# Antibody Fv mutations at the surface of a SPOR domain-containing protein

The target was a SPOR domain-containing protein from Hyphomicrobiales: MQIASQPTADGAQSTYQDLARRYGSILGGKGVNIVRADIPGKGTYYRVRIPSSTRNEAISLCEKYKAAGGSCFVSK

The starting Fv, numbered sequentially along each chain, was: VH: EVQLQQSGPGLVKPSQTLSLTCAISGDSISTTGRAWNWIRQSPSRGLEWLGRTFYYGRWFNDYAVSVKSRITINPDTSKNQFSLQLNSVTPEDTAVYYCARAFGPRPNMVSYRVYDVWGQGTMVTVSS VL: QAVVTQPASVSGSPGQSITISCTGTSSDVDYGDFVSWYQQHPGKAPKLIIYEVSKRPSGISYRFSGSKSGNTASLTISGLQAEDEANYYCSSGYEIPSFGGGTKVTVL

Co-folded model of the target and the binder:
Amino acid sequence: MQIASQPTADGAQSTYQDLARRYGSILGGKGVNIVRADIPGKGTYYRVRIPSSTRNEAISLCEKYKAAGGSCFVSK
Amino acid sequence: EVQLQQSGPGLVKPSQTLSLTCAISGDSISTTGRAWNWIRQSPSRGLEWLGRTFYYGRWFNDYAVSVKSRITINPDTSKNQFSLQLNSVTPEDTAVYYCARAFGPRPNMVSYRVYDVWGQGTMVTVSS
Amino acid sequence: QAVVTQPASVSGSPGQSITISCTGTSSDVDYGDFVSWYQQHPGKAPKLIIYEVSKRPSGISYRFSGSKSGNTASLTISGLQAEDEANYYCSSGYEIPSFGGGTKVTVL
């Protein structure tokens, strides 16, 4: 589940810490992957992803997060 | 109502600098949640994104790799406008140039992917 | 980045429905709601008609609808009218989108 994208790695880390504090009941204890994405021919972004064991778990978590006021989508 | 008004010359000689300005009304260039883009269009290339500037805690720029060595996009907060400078132009740079606001429909992501307001377009010809 | 492919042209008669496809080569269309559609009449700037696959901005006719299935997004124009004759571009991508090559719609 992807919850943010930032132009810097430090910005991605700070955004995760803020969202994890604000949405701790949903995001807490799940870990985080900050993934560098080189957008071909355009730029580099740092994507904040919450890991899940299955696509269905990611979808369910994203729906809970949206219901609480968050913004997300399910990535591979 | 947000409007984008373009200005700048329509004829530029090869090896010179193409310079365009986009004036913004009804919105502020410094507002977080949007990006200010230059996009050009030609019969051979279709719509081609050139680059953008945006404010997210500080100013950021992204430039298309195809023009990155030659392009500069600058915000001017006092005039509420942004510019395009493209150095060392060739006839391949002949196109209609648009400025466009990109809106991000998801507020906690830097994802400005919806071009919701466009300037009127400026036809730029690069010719001797 | 996402590369999206559109047919070069589509035609229909007044009153018919037509569909324009936008197919991604990197599964970008499949993963999220990142597709937008733009209409461009000759000599005019592009105009946003659909965003997030299926959402219409204020002032856009209900005759324009968007959908996706797998890695293909579709724009459907129902009740085709002469003024729908234009070029149509899709875009896809998360941080910075890429445009398709455009589709010329001809009303017969």

All structures and binding changes described here were computed, not measured.

Mutant 1. Heavy N108A + light E95D was made in the starting design, the initial template. Heavy N108 had grazed target I3, A4, Q6 and L19, while light E95 had hydrogen-bonded to target S5, lain against Y45 and formed a salt bridge with R47. The pair shifted predicted binding unfavorably. No reliable pose emerged, so the cause remained uncertain.

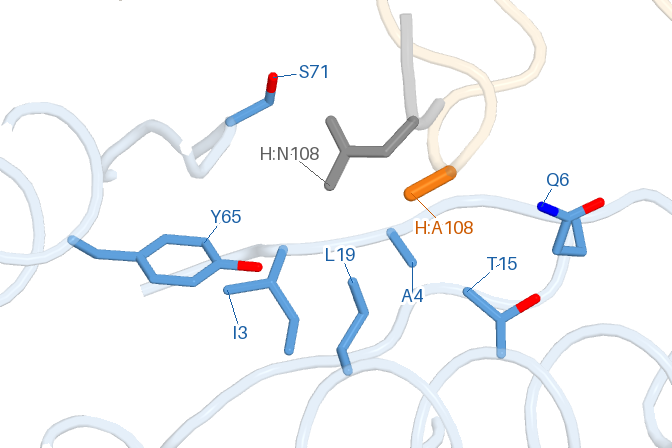
Heavy N108A is shown near target I3, A4, Q6 and L19, with the old side chain gray, the new one orange and target residues blue. Dashes in these pictures mark polar contacts in a single prediction; the text counts only contacts that most of the models share.

Mutant 2. Heavy V110K + light E95D shortened the same glutamate and replaced a valine that touched target P7 and Y45 and shared a backbone hydrogen bond with S5. The pair was predicted to disfavor complex formation. The Fv could not be placed confidently, although a lysine would plausibly fit poorly against those two rings.

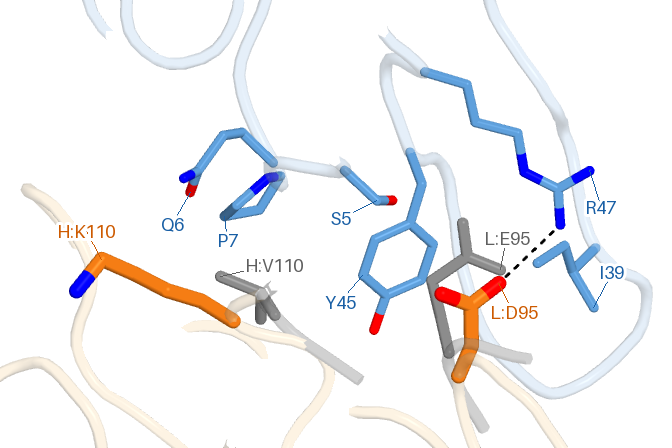
Heavy V110K + light E95D is shown with target S5, P7, Y45 and R47.

Mutant 3. Light E95V alone removed the carboxylate that engaged target S5 and R47. The modelled Fv ended up binding worse. Again there was no dependable pose, but valine can supply neither the side-chain hydrogen bond nor the salt bridge, which probably explained the loss.

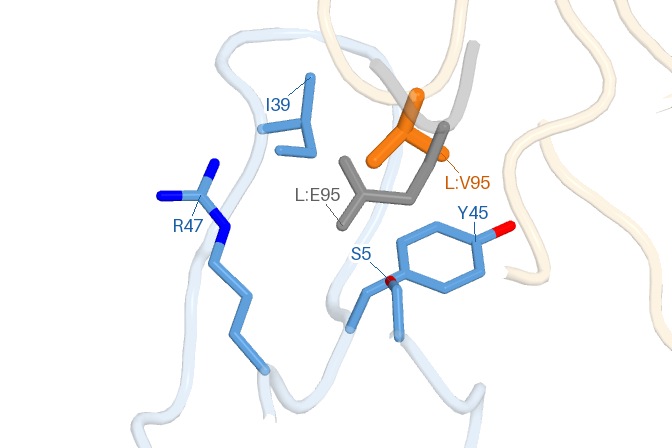
Light E95V is shown with target S5, I39, Y45 and R47.

Mutant 4. Heavy F60Y + light Y94R changed two rings, the first resting on target P7 and T8, the second on target S5 and F73. Computed binding was looser than the template's. Heavy Y60 kept only target P7. Light R94 hydrogen-bonded to target Q2 but lay close to target R47 and R49, suggesting charge repulsion.

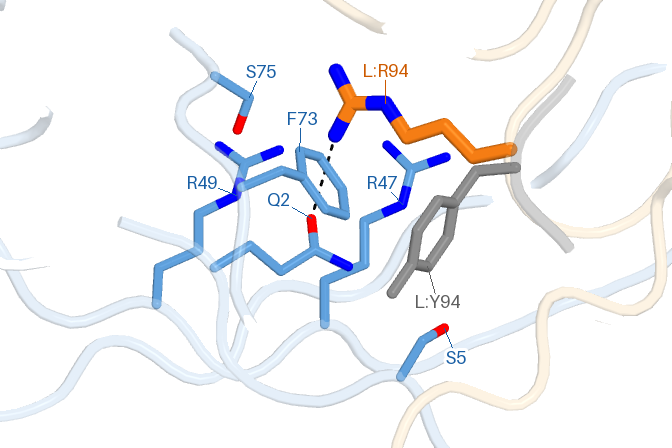
Light Y94R is shown with target Q2, R47, R49 and F73.

Mutant 5. Heavy V110L + light Y94T replaced the valine beside target S5, P7 and Y45 and the tyrosine on target S5 and F73. Predicted binding shifted unfavorably. Heavy L110 met target Q6, which heavy Y56 released, and light T94 hydrogen-bonded to target R47. These contacts apparently did not repay the lost backbone bond and aromatic packing.

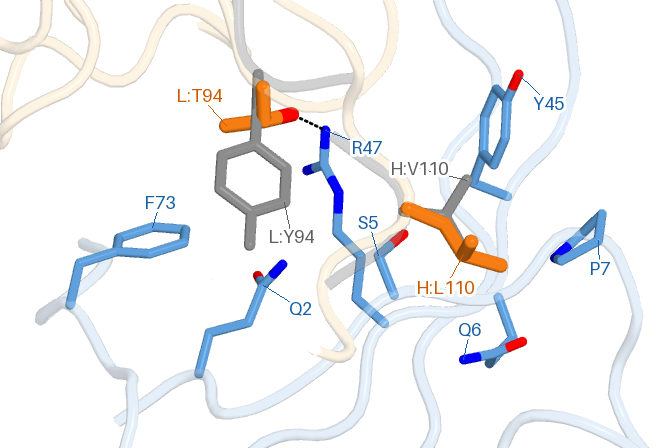
Heavy V110L + light Y94T is shown with target S5, Q6, R47 and F73.

Mutant 6. Heavy R52F + heavy Y56F removed groups that hydrogen-bonded to target Y45 and Q6, respectively. In the model, this disfavored complex formation. The Fv moved, setting heavy F52 against target Y45 and heavy F56 against target T15, and heavy V110 lost its backbone bond. Packing seemed a poor substitute for these polar links.

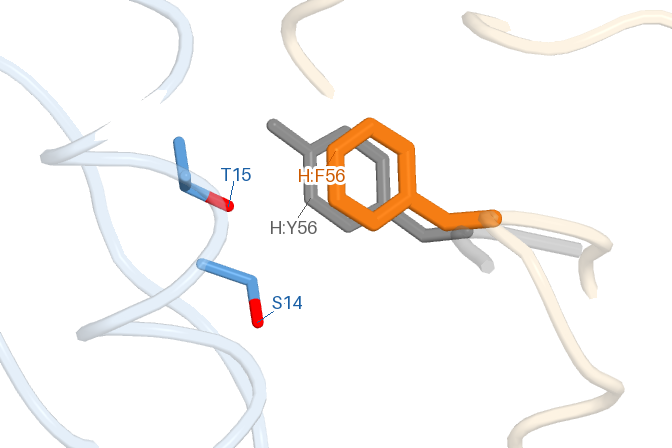
Heavy Y56F is shown near target S14 and T15, with the old binder laid onto the new pose.

Mutant 7. Heavy R52M + light I96W replaced the arginine bonded to target Y45 and the isoleucine against target K42. The Fv was predicted to bind worse. In an altered pose, heavy M52 found no lasting partner, and light W96 touched target K42 while heavy W49 no longer did. Either the missing hydrogen bond or the added bulk could have been responsible.

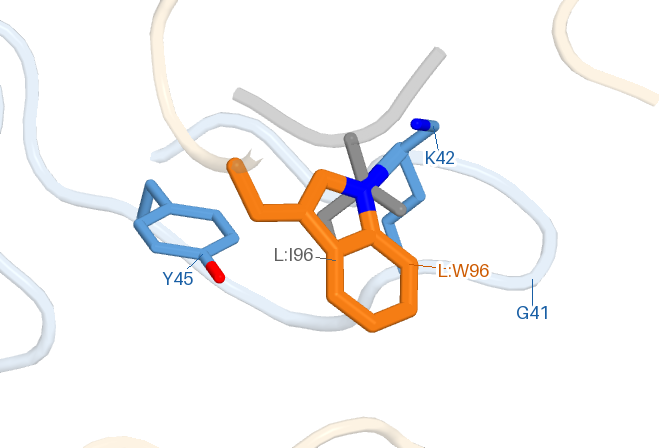
Light I96W is shown with target G41, K42 and Y45.

Mutant 8. Light F34Y + light E95T added a hydroxyl to a ring touching target F73 and removed the acid paired with target R47. The result was much looser predicted binding. No trustworthy pose was obtained. Losing the acid probably contributed, as in mutant 3, but the hydroxyl's share was unknown.

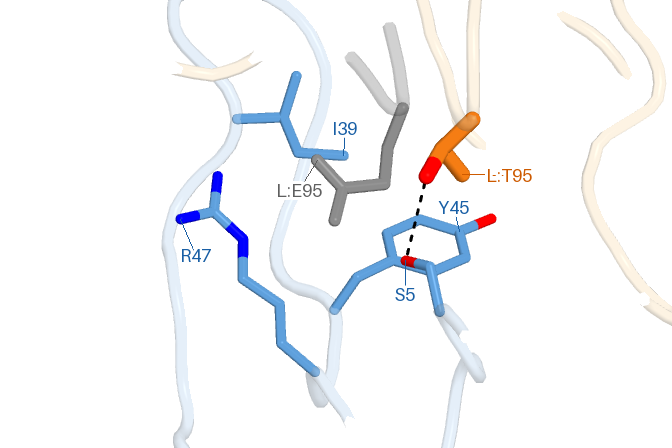
Light E95T is shown with target S5, I39, Y45 and R47.

Mutant 9. Light Y94F + light E95D trimmed neighbors that both touched target S5, the first also meeting target F73 and the second target Y45 and R47. Computed binding took a large unfavorable shift. With no reliable pose, contacts could not explain why such conservative mutations cost so much.

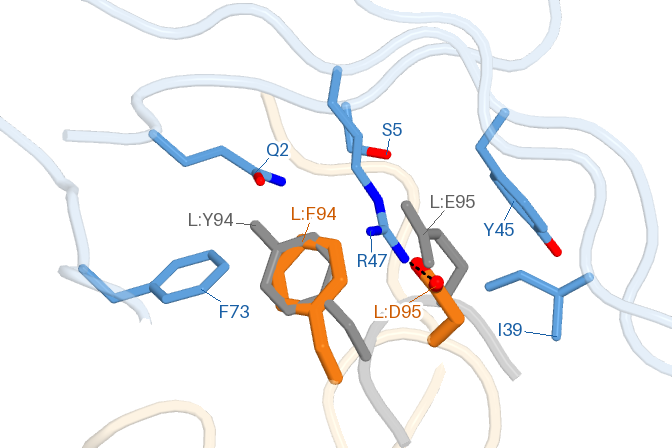
Light Y94F + light E95D is shown with target S5, Y45, R47 and F73.

Mutant 10. Heavy R106Y + light E95D replaced an arginine hydrogen-bonded to the backbone of target C72 and again shortened the glutamate. The pair was predicted to disfavor complex formation strongly, and the pose was unresolved. All four mutants carrying light D95 had fared poorly, suggesting that aspartate lacked the reach for target S5 and R47, though it was never tested alone.

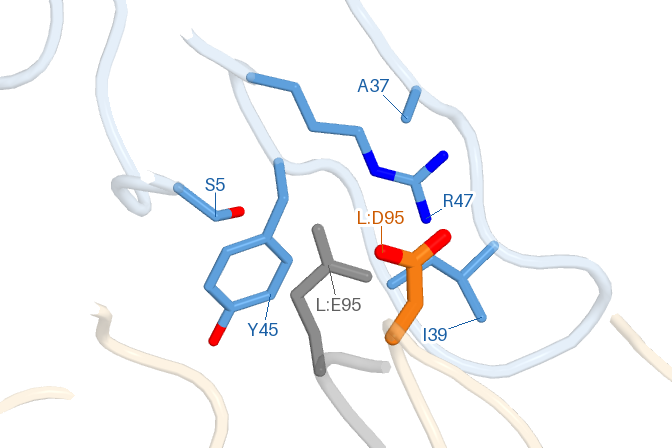
Light E95D is shown near target S5, Y45 and R47, with the mutant laid onto the template's pose.

Mutant 11. Heavy R58E + heavy N108G changed two marginal contacts, the first with target T8 and the second with target I3, A4, Q6 and L19. The modelled Fv ended up binding worse. Heavy E58 had no stable partner, and heavy G108 only brushed target L19 and R22. Heavy M109 lost target I3 and A4, and heavy V110 its backbone bond, perhaps because glycine loosened CDR-H3.

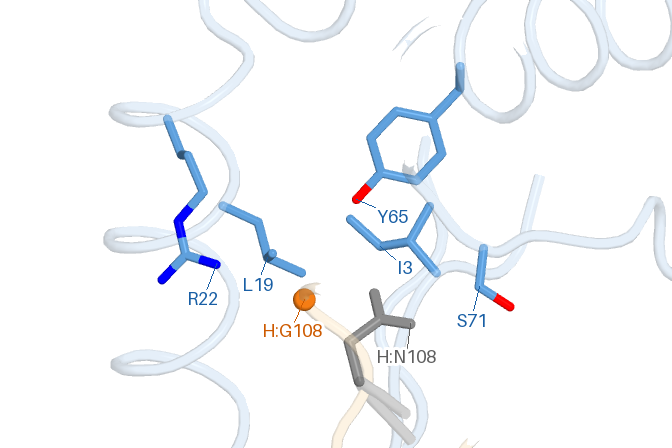
Heavy N108G is shown with target I3, L19 and R22.

Mutant 12. Heavy V110F + light Y94E replaced the valine bonded to the target S5 backbone and the tyrosine on target S5 and F73. Predicted binding was roughly equivalent, and the template was retained. Light E94 formed a salt bridge with target R47 and a hydrogen bond with Q2. Heavy F110 moved to target A4, T15 and L19, giving up the backbone bond, so a gain may have offset a loss.

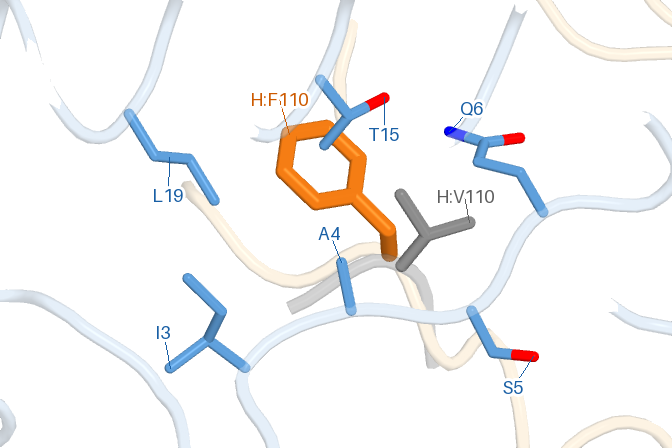
Heavy V110F is shown near target A4, T15 and L19, with the old binder laid onto the new pose.

Mutant 13. Heavy F60Y + heavy M109F altered the ring on target P7 and T8 and the methionine on target I3, A4 and S71. Predicted binding shifted favorably, and this mutant became the template. In a changed pose, heavy Y60 lay against target Q6, P7 and G11, and heavy F109 against target S71. Heavy Y56 switched from target Q6 to T15 and D18, while heavy R52 lost its bond to target Y45. The overall fit may have improved, but neither mutation could be credited separately.

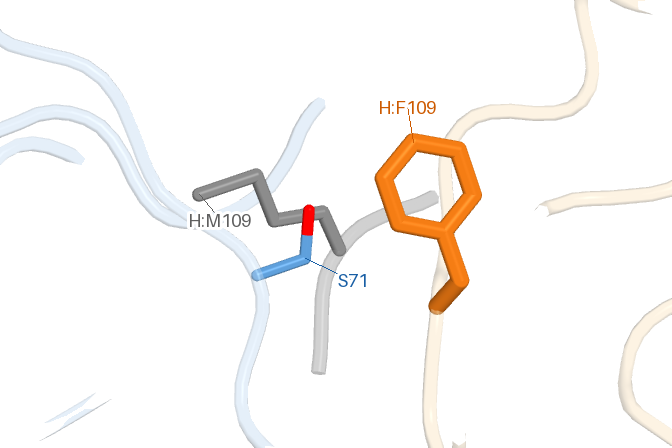
Heavy M109F is shown near target S71, with the old binder laid onto the new pose.

Mutant 14. Heavy F54L removed a CDR-H2 ring that rested on target Q6 in the new template. It was predicted to disfavor complex formation. Leucine made no persistent contact, and the links from heavy R58 to target D10 and heavy D62 to target Y45 broke. The ring may have helped seat the loop.

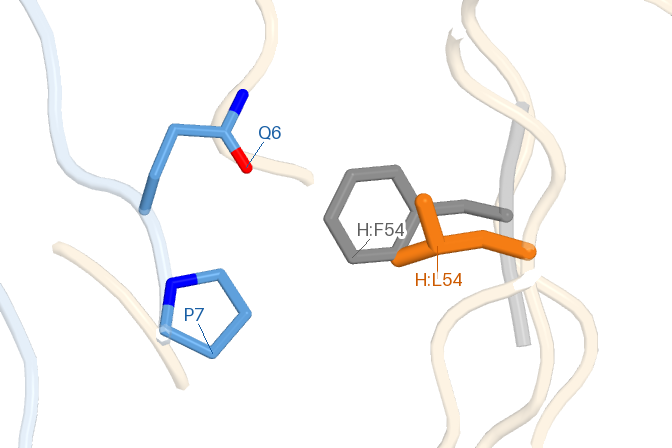
Heavy F54L is shown with target Q6 and P7.

Mutant 15. Heavy Y56F took the hydroxyl from a tyrosine that touched target T15 and hydrogen-bonded to D18. The modelled Fv ended up binding far worse. The ring stayed on target T15, but the hydrogen bond vanished, as did links from heavy R58 to target D10 and heavy N108 to target Y23. The hydroxyl probably anchored a wider polar network.

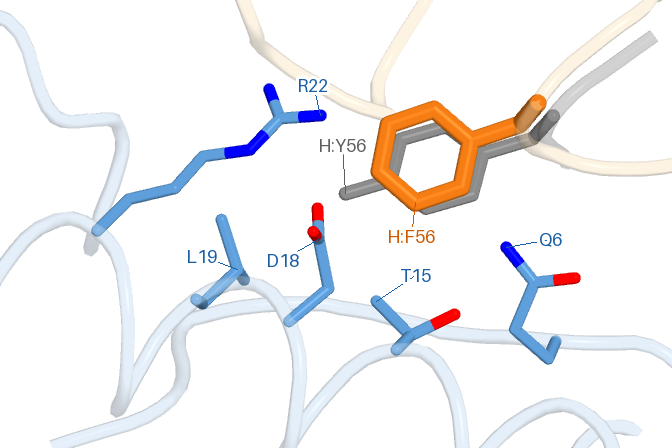
Heavy Y56F is shown with target Q6, T15 and D18.

Mutant 16. Heavy F54Y + heavy R58N changed the ring on target Q6 and the arginine paired with target D10. Together they produced looser computed binding. Heavy Y54 hydrogen-bonded to target Q6, but heavy N58 held no contact and heavy D62 lost its bond to target Y45. The new bond seemingly could not make up for these losses.

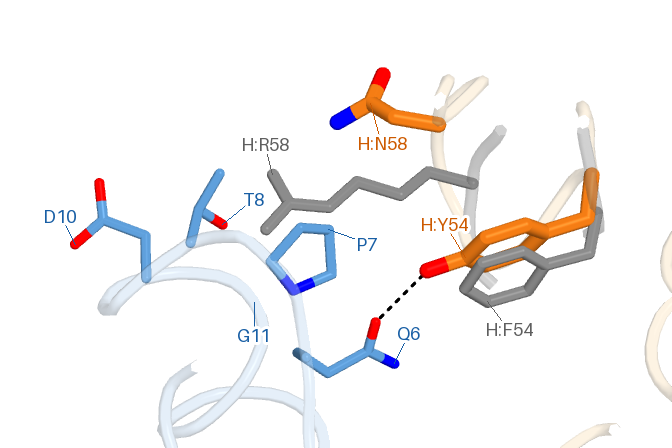
Heavy F54Y + heavy R58N is shown with target Q6, P7 and D10.

Mutant 17. Light Y94E alone replaced a ring then lying against target Q2, S5 and F73. Predicted binding shifted favorably, and the mutation was kept. Glutamate still touched target F73 while adding a hydrogen bond to Q2 and a salt bridge with R47. The pose moved, returning heavy R52 to target Y45 and heavy Y56 to target Q6. Charge complementarity was the likely cause, consistent with the setback when arginine occupied this position in mutant 4.

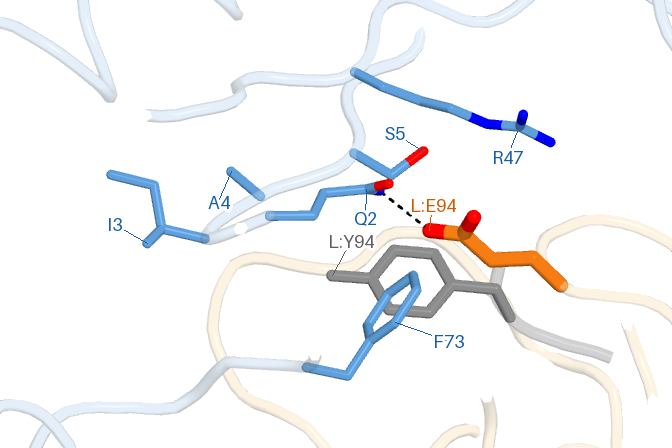
Light Y94E is shown with target Q2, S5, R47 and F73.

The best design overall carried heavy F60Y + heavy M109F + light Y94E. It was predicted to bind far better than the starting Fv, with moderate confidence in its modelled interface. Its sequence was: VH: EVQLQQSGPGLVKPSQTLSLTCAISGDSISTTGRAWNWIRQSPSRGLEWLGRTFYYGRWYNDYAVSVKSRITINPDTSKNQFSLQLNSVTPEDTAVYYCARAFGPRPNFVSYRVYDVWGQGTMVTVSS VL: QAVVTQPASVSGSPGQSITISCTGTSSDVDYGDFVSWYQQHPGKAPKLIIYEVSKRPSGISYRFSGSKSGNTASLTISGLQAEDEANYYCSSGEEIPSFGGGTKVTVL

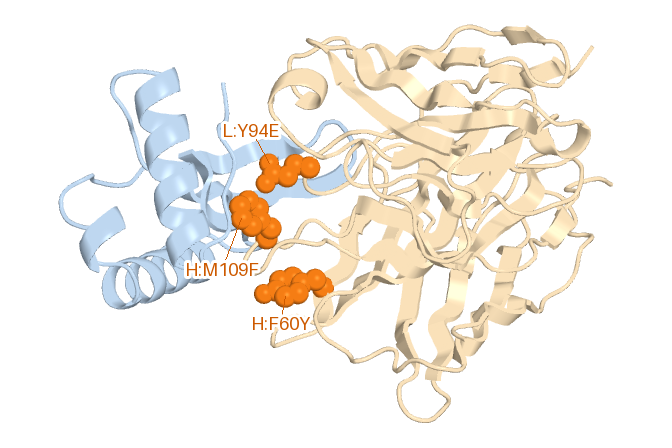
The whole final complex is shown with the target pale blue, the binder pale orange and the mutated side chains as orange spheres.

The predictions favored two glutamates in CDR-L3 facing target R47, with light E94 also bonding to target Q2 and light E95 to target S5. In CDR-H3 they favored heavy N108 and the compact heavy V110, whose backbones both bonded to target S5. Heavy F109 and heavy Y60 were favored as an aromatic pair, the first finally covering target Q2, I3, A4, S71 and F73, and the second target P7 and T8. Heavy Y56 supplied a hydroxyl that found a partner in either pose, and heavy R52 a hydrogen bond to target Y45.

Single mutants argued against losing the light E95 carboxylate, the heavy Y56 hydroxyl or the heavy F54 ring. With less certainty, paired mutations argued against a shorter acid at light 95, a positive charge at light 94, larger side chains at heavy 110, and replacing heavy R52, R58 or N108.